Designing a nanobody against a bacterial SnoaL-like domain-containing protein

Target sequence: MPINLPRPIAAYFAADRADGEAVARCFTEDAVVQDEGRTHGGRPAIAAWKADASARYAYTSEPVAMDESDGRTVVTCHLAGDFPGSPVDLRFFFRLQGDKIASLEIIP

Starting nanobody: QLQLVESGGGLVQAGGSMRLSCAASGTTGFSLIGWHRQAPGKQRELVAKIVGDSLTYDDSVKGRFTISRDNTKNTVYLQMNSLKVEDTAVYYCAALSLPVSLTAYWGQGTQVTVSS

Folding the sequences together gives this model.
């Protein structure tokens, strides 16, 4: 059963299926992504962060839960596919600003 | 780039114990790391994994194997107790960088042989 995501977050997951430029446009101009101890600031860096569209595995990413924590929307995503160690759940911590994402942190 | 080196394999009698180590160097902060094994003529299968603080085990090893991590040494362990002949396999350490690259990094493997 699909969960009801805020529009900017739903747009992010839809863009994630397409390409890194589409993903970058979901963010504010000065947005920050924190992933696996690395920080990617601004749309060009975020686009580069997602530009490895040559992902080596077929997988799906399904939002399965949503909560609020310290001014962030926390979406739990179930990733499943042919990658080693599938399936896995990841938590996406979104901070929204208007109709865009101002920050994203991804934590298992 | 991430490099993984397994150690600790060898020959052990059924009922015995063995601890495998997987030393990681290069990159830190993995989303997923775990142990896989491949028995002769079989496909490689997941044995145990760590995702953040969550531990998962294949049903065939639950209660006998324990996966753990020492972040100060960047090392992941597989403690194997009550070993059975069917545990005989090459054991591989694997890490997956999520979600950006979805790149898997594999060690070279370490042989575990359980004799009756």
């Amino acid at each position: 059963m699909p969960i009801n995501l805020p529009r900017p977050i739903a747009a992010y997951f839809a863009a994630d299926r397409a390409d890194g430029e589409a993903v970058a446009r979901c963010f504010t101009e000065d947005a920050v992504v924190q992933d696996e101890g690395r920080t990617h600031g601004g749309r060009p860096a975020i686009a580069a962060w997602k530009a490895d569209a040559s992902a080596r595995y077929a997988y799906t990413s399904e939002p399965v839960a949503m909560d609020e924590s310290d001014g962030r929307t926390v979406v739990t995503c179930h990733l499943a596919g042919d990658f080693p160690g599938s399936p896995v759940d990841l938590r996406f911590f979104f901070r929204l600003q208007g109709d865009k994402i101002a920050s994203l942190e991804i934590i298992p | 780039q991430l490099q993984l080196v397994e150690s600790g394999g060898g020959l052990v009698q059924a009922g015995g114990s063995m601890r495998l180590s997987c030393a990681a160097s290069g990159t830190t902060g993995f989303s997923l790391i775990g142990w896989h094994r491949q028995a002769p003529g079989k496909q490689r299968e997941l044995v145990a994994k760590i995702v953040g603080d969550s531990l998962t085990y294949d049903d065939s090893v639950k209660g006998r194997f324990t996966i753990s991590r020492d972040n100060t040494k960047n090392t992941v362990y597989l403690q194997m107790n009550s070993l059975k002949v069917e545990d005989t396999a090459v054991y591989y350490c694997a890490a997956l960088s999520l979600p950006v690259s979805l790149t898997a990094y594999w060690g070279q493997g370490t042989q575990v042989t359980v004799s009756s």

The target site combines a polar stretch (Asp35, Glu36, Arg38), a helix bearing Trp49, and a largely nonpolar surface including Tyr57, Phe83, Pro84, Val88 and Leu90. Every structure and binding outcome here is computed, and none is measured.

Numbering runs sequentially along each chain, without an antibody scheme. Edited residues belong to the binder, and the partners they touch to the target. Each round builds on the best design so far and is compared with it.

1. In CDR3, Pro99 rests against Leu90 and Ile106, Val100 meets Trp49, and Thr103 hydrogen-bonds to Arg56. Following proline 99 to glycine, valine 100 to glycine and threonine 103 to proline, how does binding compare? Prediction: it is worse, so the starting design stays. No reliable bound arrangement emerges, leaving the cause unclear.

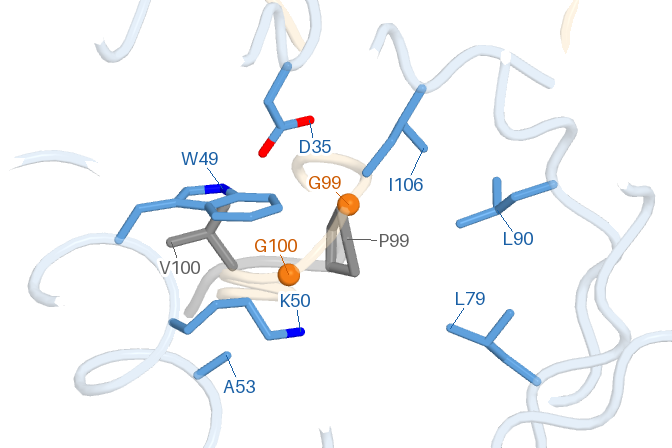
The glycine edits at 99 and 100 near target Trp49 and Leu90, with old side chains gray, new ones orange and target residues blue. Dashes in these pictures mark polar contacts in a single prediction; a bond that most other predictions lack is treated as absent in the text.

2. Phe30 in CDR1 grazes Glu36, and Leu96 in CDR3 lies against Phe83. Are phenylalanine 30 to tyrosine and leucine 96 to valine likely to make the binder stickier? Prediction: yes, far stickier, and both carry forward. Tyr30 still only grazes Glu36, while Val96 meets Phe83 and Pro84. Binder Leu32 and Leu98 also reach Phe83, and binder Thr27 gains a backbone hydrogen bond to Arg38. The smaller valine may let the loops settle closer, though neither edit is tested alone.

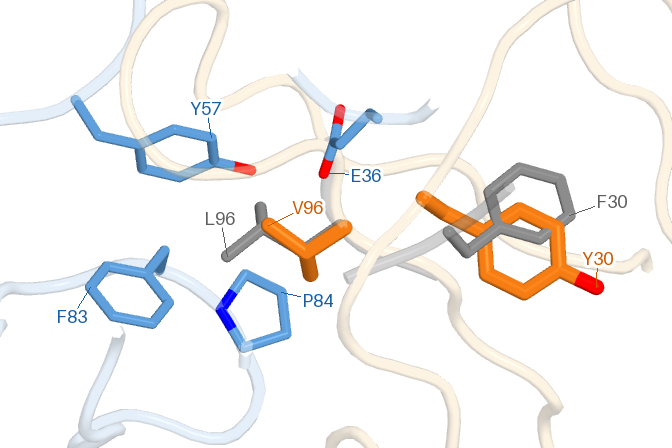
Leucine 96 to valine and phenylalanine 30 to tyrosine, with target Glu36, Phe83 and Pro84.

3. Gly52 in CDR2 skims Pro108, while Val100 now nestles against Trp49, Lys50 and Ala53. Is the variant with glycine 52 to aspartate and valine 100 to glycine a stronger or weaker binder? Prediction: weaker, and it is dropped. Asp52 contacts Pro108, and the Gly100 backbone bonds to Asp35, but valine's packing against the helix disappears, which may outweigh those gains.

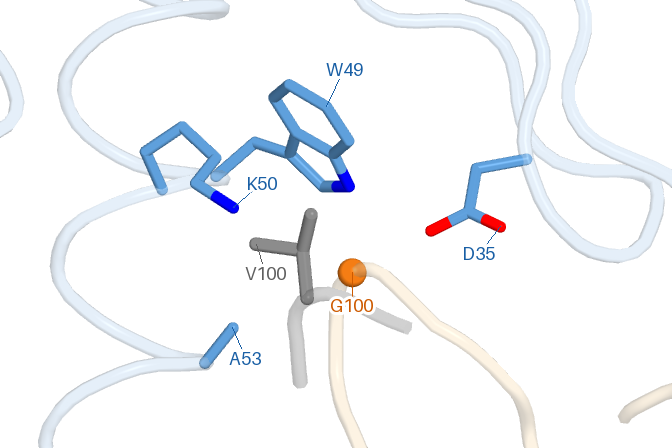
Valine 100 to glycine, with target Asp35, Trp49 and Lys50.

4. Ser31 in CDR1 hydrogen-bonds to Glu36. In CDR3, Ser97 brushes Glu36 and Leu102 meets Tyr57, Tyr59 and Phe83. With serine 31 to histidine, serine 97 to arginine and leucine 102 to tryptophan, would the binder hold more firmly? Prediction: no, less firmly, so none is kept. Trp102 reaches more surface, and Arg97 forms a salt bridge with Glu36 but approaches positive Arg38. His31 bonds to Asp35 instead of Glu36. Repulsion and the lost serine bonds are plausible costs.

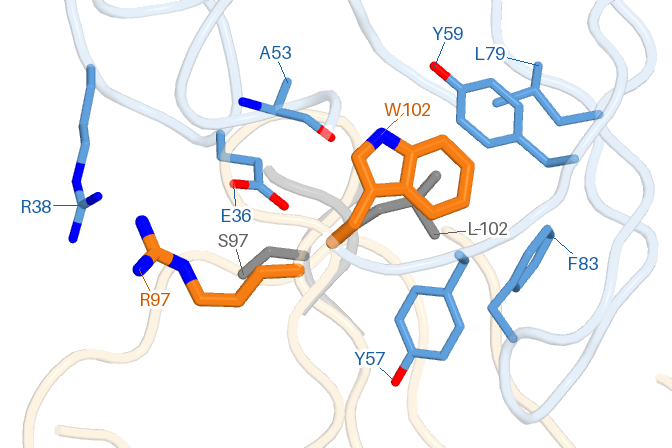
Leucine 102 to tryptophan and serine 97 to arginine, with target Glu36, Arg38 and Tyr59.

5. Gly52 and Ser97 make only glancing contact, whereas Leu98 lies against Phe83 and Val88. Following glycine 52 to tryptophan, serine 97 to lysine and leucine 98 to tryptophan, how does binding compare? Prediction: it is far worse, and the edits are discarded. The binder cannot be placed with confidence, so crowding by the larger side chains is only a guess.

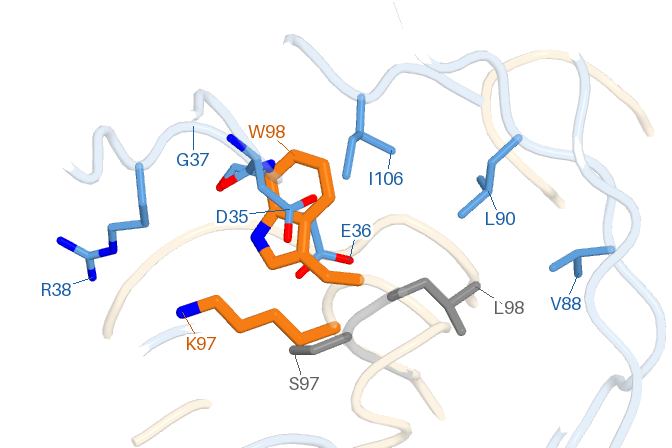
Leucine 98 to tryptophan and serine 97 to lysine, overlaid on the earlier pose near target Glu36 and Val88.

6. Gly29 in CDR1 skims Glu36, Val100 meets the helix, and Leu102 sits among aromatic rings. Are glycine 29 to lysine, valine 100 to glutamate and leucine 102 to tryptophan likely to make the binder stickier? Prediction: no, far less sticky, and none is retained. Lys29 contacts Glu36 and Trp102 spreads wider, but Glu100 leaves the helix and lies beside Asp35, where the negative charges probably repel.

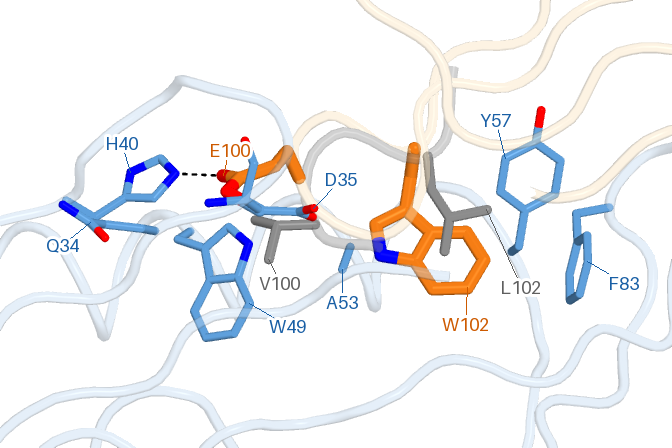
Valine 100 to glutamate and leucine 102 to tryptophan near target Asp35 and Tyr57, with the old binder overlaid on the new pose.

7. Gly52 skims Pro108, Ser101 in CDR3 brushes Asp52, Ala53 and Arg56, and Leu102 has its aromatic partners. Do glycine 52 to glutamate, serine 101 to tyrosine and leucine 102 to tyrosine give a stronger or weaker binder? Prediction: far weaker, and it is set aside. Without a dependable model of the complex, contacts cannot explain why.

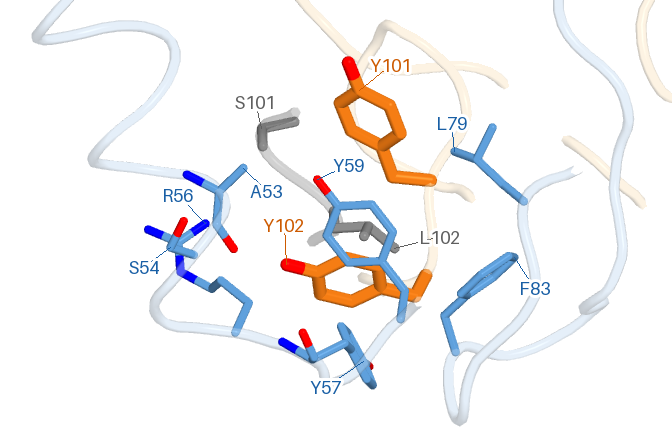
The tyrosine edits at 101 and 102, overlaid on the earlier pose near target Arg56, Tyr57 and Tyr59.

8. Lys49 in CDR2 hydrogen-bonds to the backbone of Gly85 and Pro87, Gly52 skims Pro108, and Pro99 meets Leu90 and Ile106. With lysine 49 to histidine, glycine 52 to phenylalanine and proline 99 to valine, would the binder hold more firmly? Prediction: no, far less firmly, so nothing changes. Its placement is uncertain, but histidine may be too short to replace lysine's bonds.

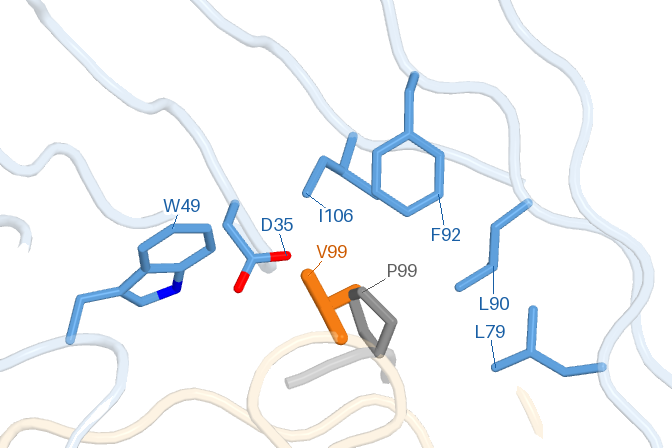
Proline 99 to valine, with target Trp49, Leu90 and Ile106.

9. Near Lys49 and its bonds to the target backbone, Val51 touches Val88 and Pro108. Following lysine 49 to glutamine and valine 51 to tyrosine, how does binding compare? Prediction: it is worse, and both are dropped. Tyr51 adds contact with Asp89 and Leu90, but Gln49 hardly reaches Gly85. Extra packing apparently fails to repay the lost lysine bonds.

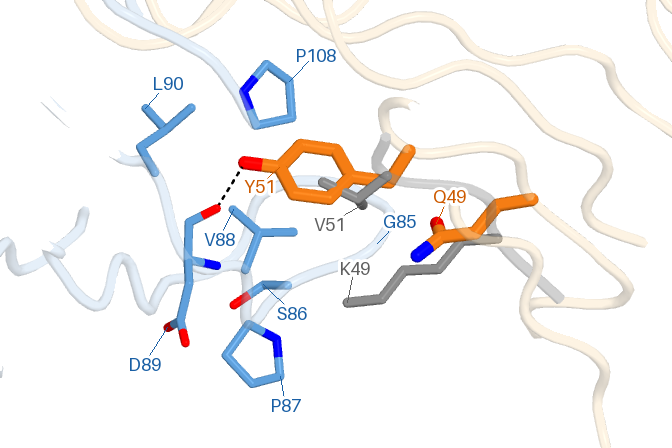
Valine 51 to tyrosine and lysine 49 to glutamine, with target Gly85, Pro87 and Asp89.

10. Gly52 still skims Pro108, and Val100 rests on the helix. Are glycine 52 to leucine and valine 100 to isoleucine likely to make the binder stickier? Prediction: no, less sticky, so neither stays. Leu52 meets Pro108, Ile100 moves to Asp35, and binder Leu32 and Leu98 lose Phe83. The added bulk may displace the loops.

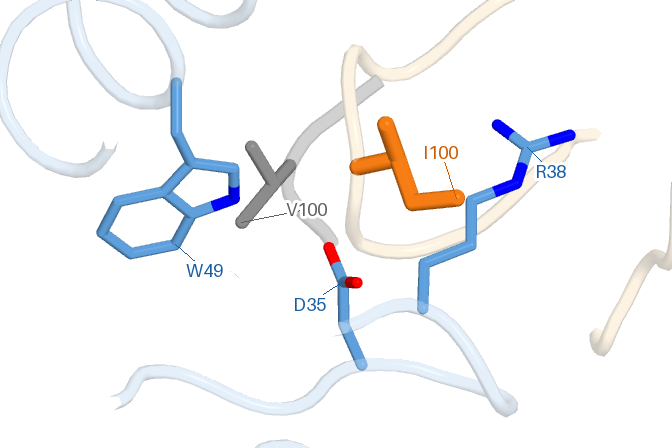
Valine 100 to isoleucine near target Asp35 and Trp49, with the old binder overlaid on the new pose.

11. Pro99 lies against Leu90 and Ile106, and Val100 against the helix. Is the variant with proline 99 to lysine and valine 100 to methionine stronger or weaker? Prediction: weaker, and it is discarded. Lys99 meets Trp49, while Met100 reaches Asp16, Lys50 and Phe92. Placing a charge in largely nonpolar surroundings may be costly.

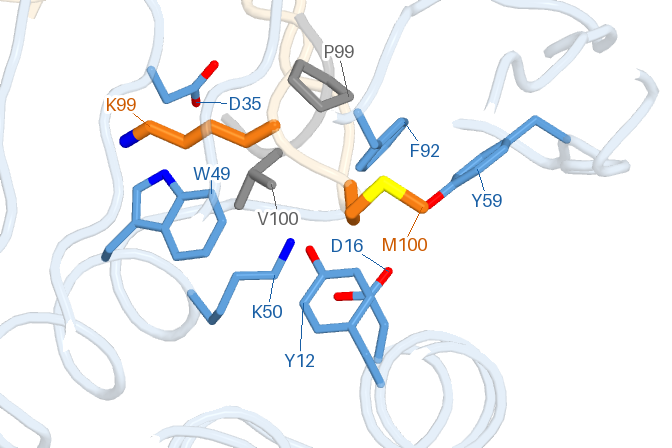
Valine 100 to methionine and proline 99 to lysine, with target Asp16, Trp49 and Phe92.

12. Pro99 and Val100 have those same partners, and Thr103 bonds to Arg56. With proline 99 to glycine, valine 100 to glycine and threonine 103 to arginine, would the binder hold more firmly? Prediction: yes, far more firmly, and all three carry forward. Both glycine backbones hydrogen-bond to Lys50, Gly100 also bonds to Asp35, and binder Ser101 bonds to the Asp52 backbone. Arg103 merely brushes Asp52. Flexibility may let the loop's backbone fit the site. Round 1 has the same glycines, so the difference presumably lies in position 103, the round 2 edits, or both.

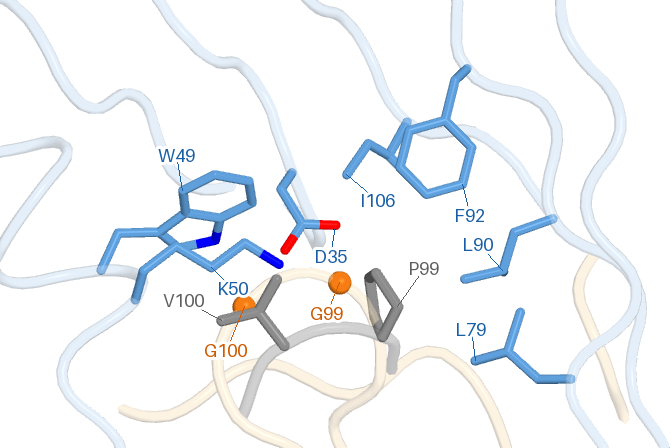
The glycine edits at 99 and 100, with target Asp35, Trp49 and Lys50.

13. Gly26 in CDR1 grazes Arg38, Leu98 covers Phe83, Val88 and Leu90, and Arg103 brushes Asp52. Following glycine 26 to glutamine, leucine 98 to aspartate and arginine 103 to tyrosine, how does binding compare? Prediction: it is far worse, and none is kept. No trustworthy pose results, though aspartate would plausibly suit leucine's greasy patch poorly.

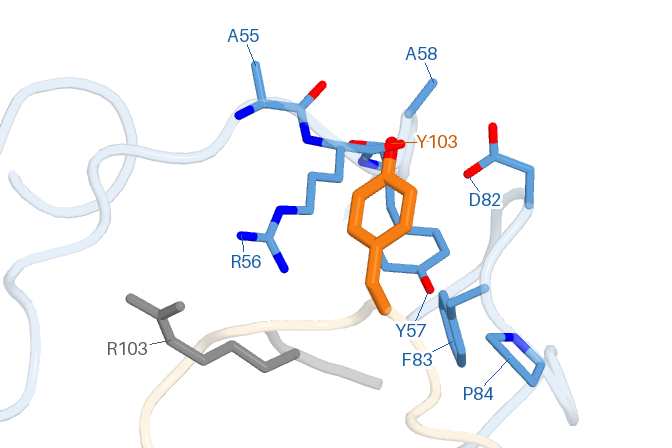
Arginine 103 to tyrosine, overlaid on the earlier pose near target Arg56 and Tyr57.

14. Thr28 in CDR1 grazes Arg38, Gly100 bonds to Asp35 and Lys50, and Arg103 brushes Asp52. Are threonine 28 to isoleucine, glycine 100 to leucine and arginine 103 to proline likely to make the binder stickier? Prediction: no, far less sticky, so all are dropped. Leu100 meets Trp49 and Ile106, but the binder shifts and its Ser31 loses its bonds to Glu36. Bulk or proline's stiffness may reshape CDR3.

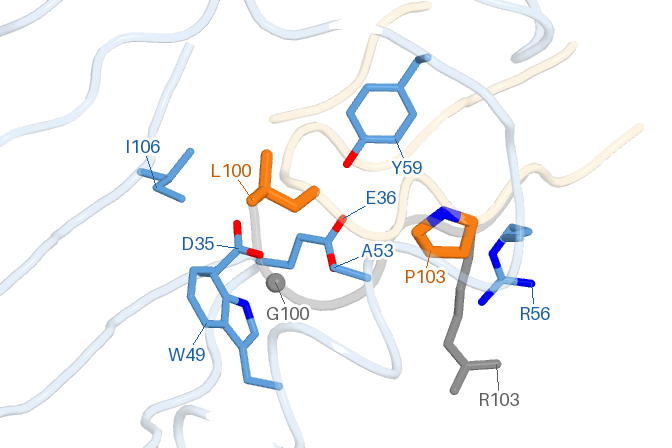
Glycine 100 to leucine and arginine 103 to proline near target Trp49 and Arg56, with the old binder overlaid on the new pose.

15. Gly99 and Gly100 both bond to Lys50 through their backbones. Do glycine 99 to tryptophan and glycine 100 to glutamate give a stronger or weaker binder? Prediction: far weaker, so the glycines stay. Trp99 lies against Asp35, Arg38 and His40, and the Glu100 backbone bonds to Arg56. The Lys50 bonds vanish and binder Leu98 leaves Phe83 and Val88, suggesting that the loop no longer fits.

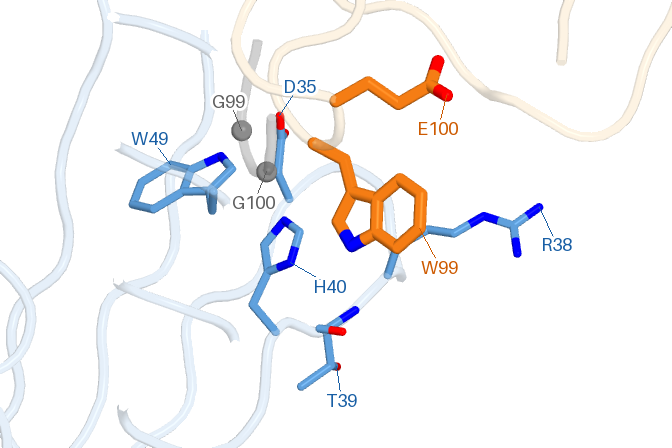
Glycine 99 to tryptophan and glycine 100 to glutamate near target Asp35 and His40, with the old binder overlaid on the new pose.

16. Gly29 skims Glu36 and Arg38, and Ser31 hydrogen-bonds to Glu36. With glycine 29 to arginine and serine 31 to tyrosine, would the binder hold more firmly? Prediction: no, far less firmly, and neither is kept. Arg29 scarcely reaches the target, Tyr31 touches Glu36 without bonding, and binder Leu98 loses its backbone bond there too. Disruption of this polar network is the likely cost.

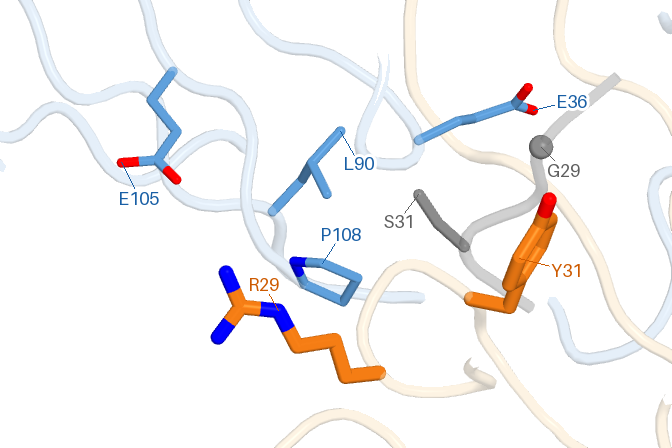
Serine 31 to tyrosine and glycine 29 to arginine, with target Glu36, Glu105 and Pro108.

The best design overall comes from round 12 and is predicted to bind far better than the start: QLQLVESGGGLVQAGGSMRLSCAASGTTGYSLIGWHRQAPGKQRELVAKIVGDSLTYDDSVKGRFTISRDNTKNTVYLQMNSLKVEDTAVYYCAAVSLGGSLRAYWGQGTQVTVSS

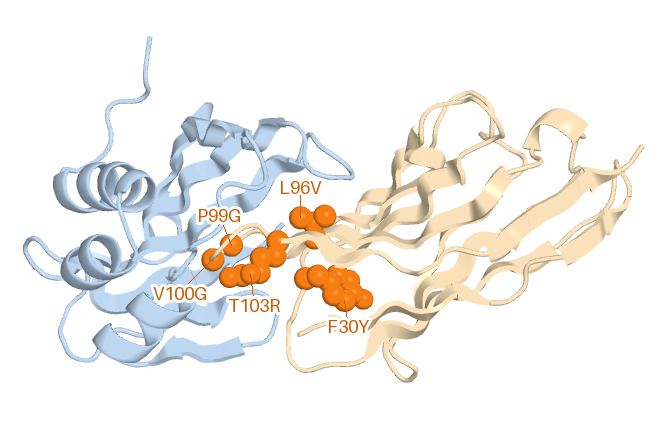
The final complex, with target pale blue, binder pale orange and side chains changed from the start as orange spheres.

The predictions favor a binder carrying Tyr30, Val96, Gly99, Gly100 and Arg103, although these arrive in groups and none earns sole credit. Modest nonpolar side chains at binder positions 96, 98 and 102 cover the target patch around Phe83, while glycines at 99 and 100 offer their backbones to target Lys50 and Asp35. Small, polar binder Ser31 and Ser97 hydrogen-bond to target Glu36, and the long binder Lys49 reaches the target backbone at Gly85 and Pro87.

With the same caution about grouped edits, the predictions disfavor aromatic rings at binder positions 31 and 102, replacing Lys49 or Leu98, enlarging Gly52, bulk or charge at 99 and 100, and proline at 103. A larger side chain often touches more of this target while the design as a whole is predicted to bind less well.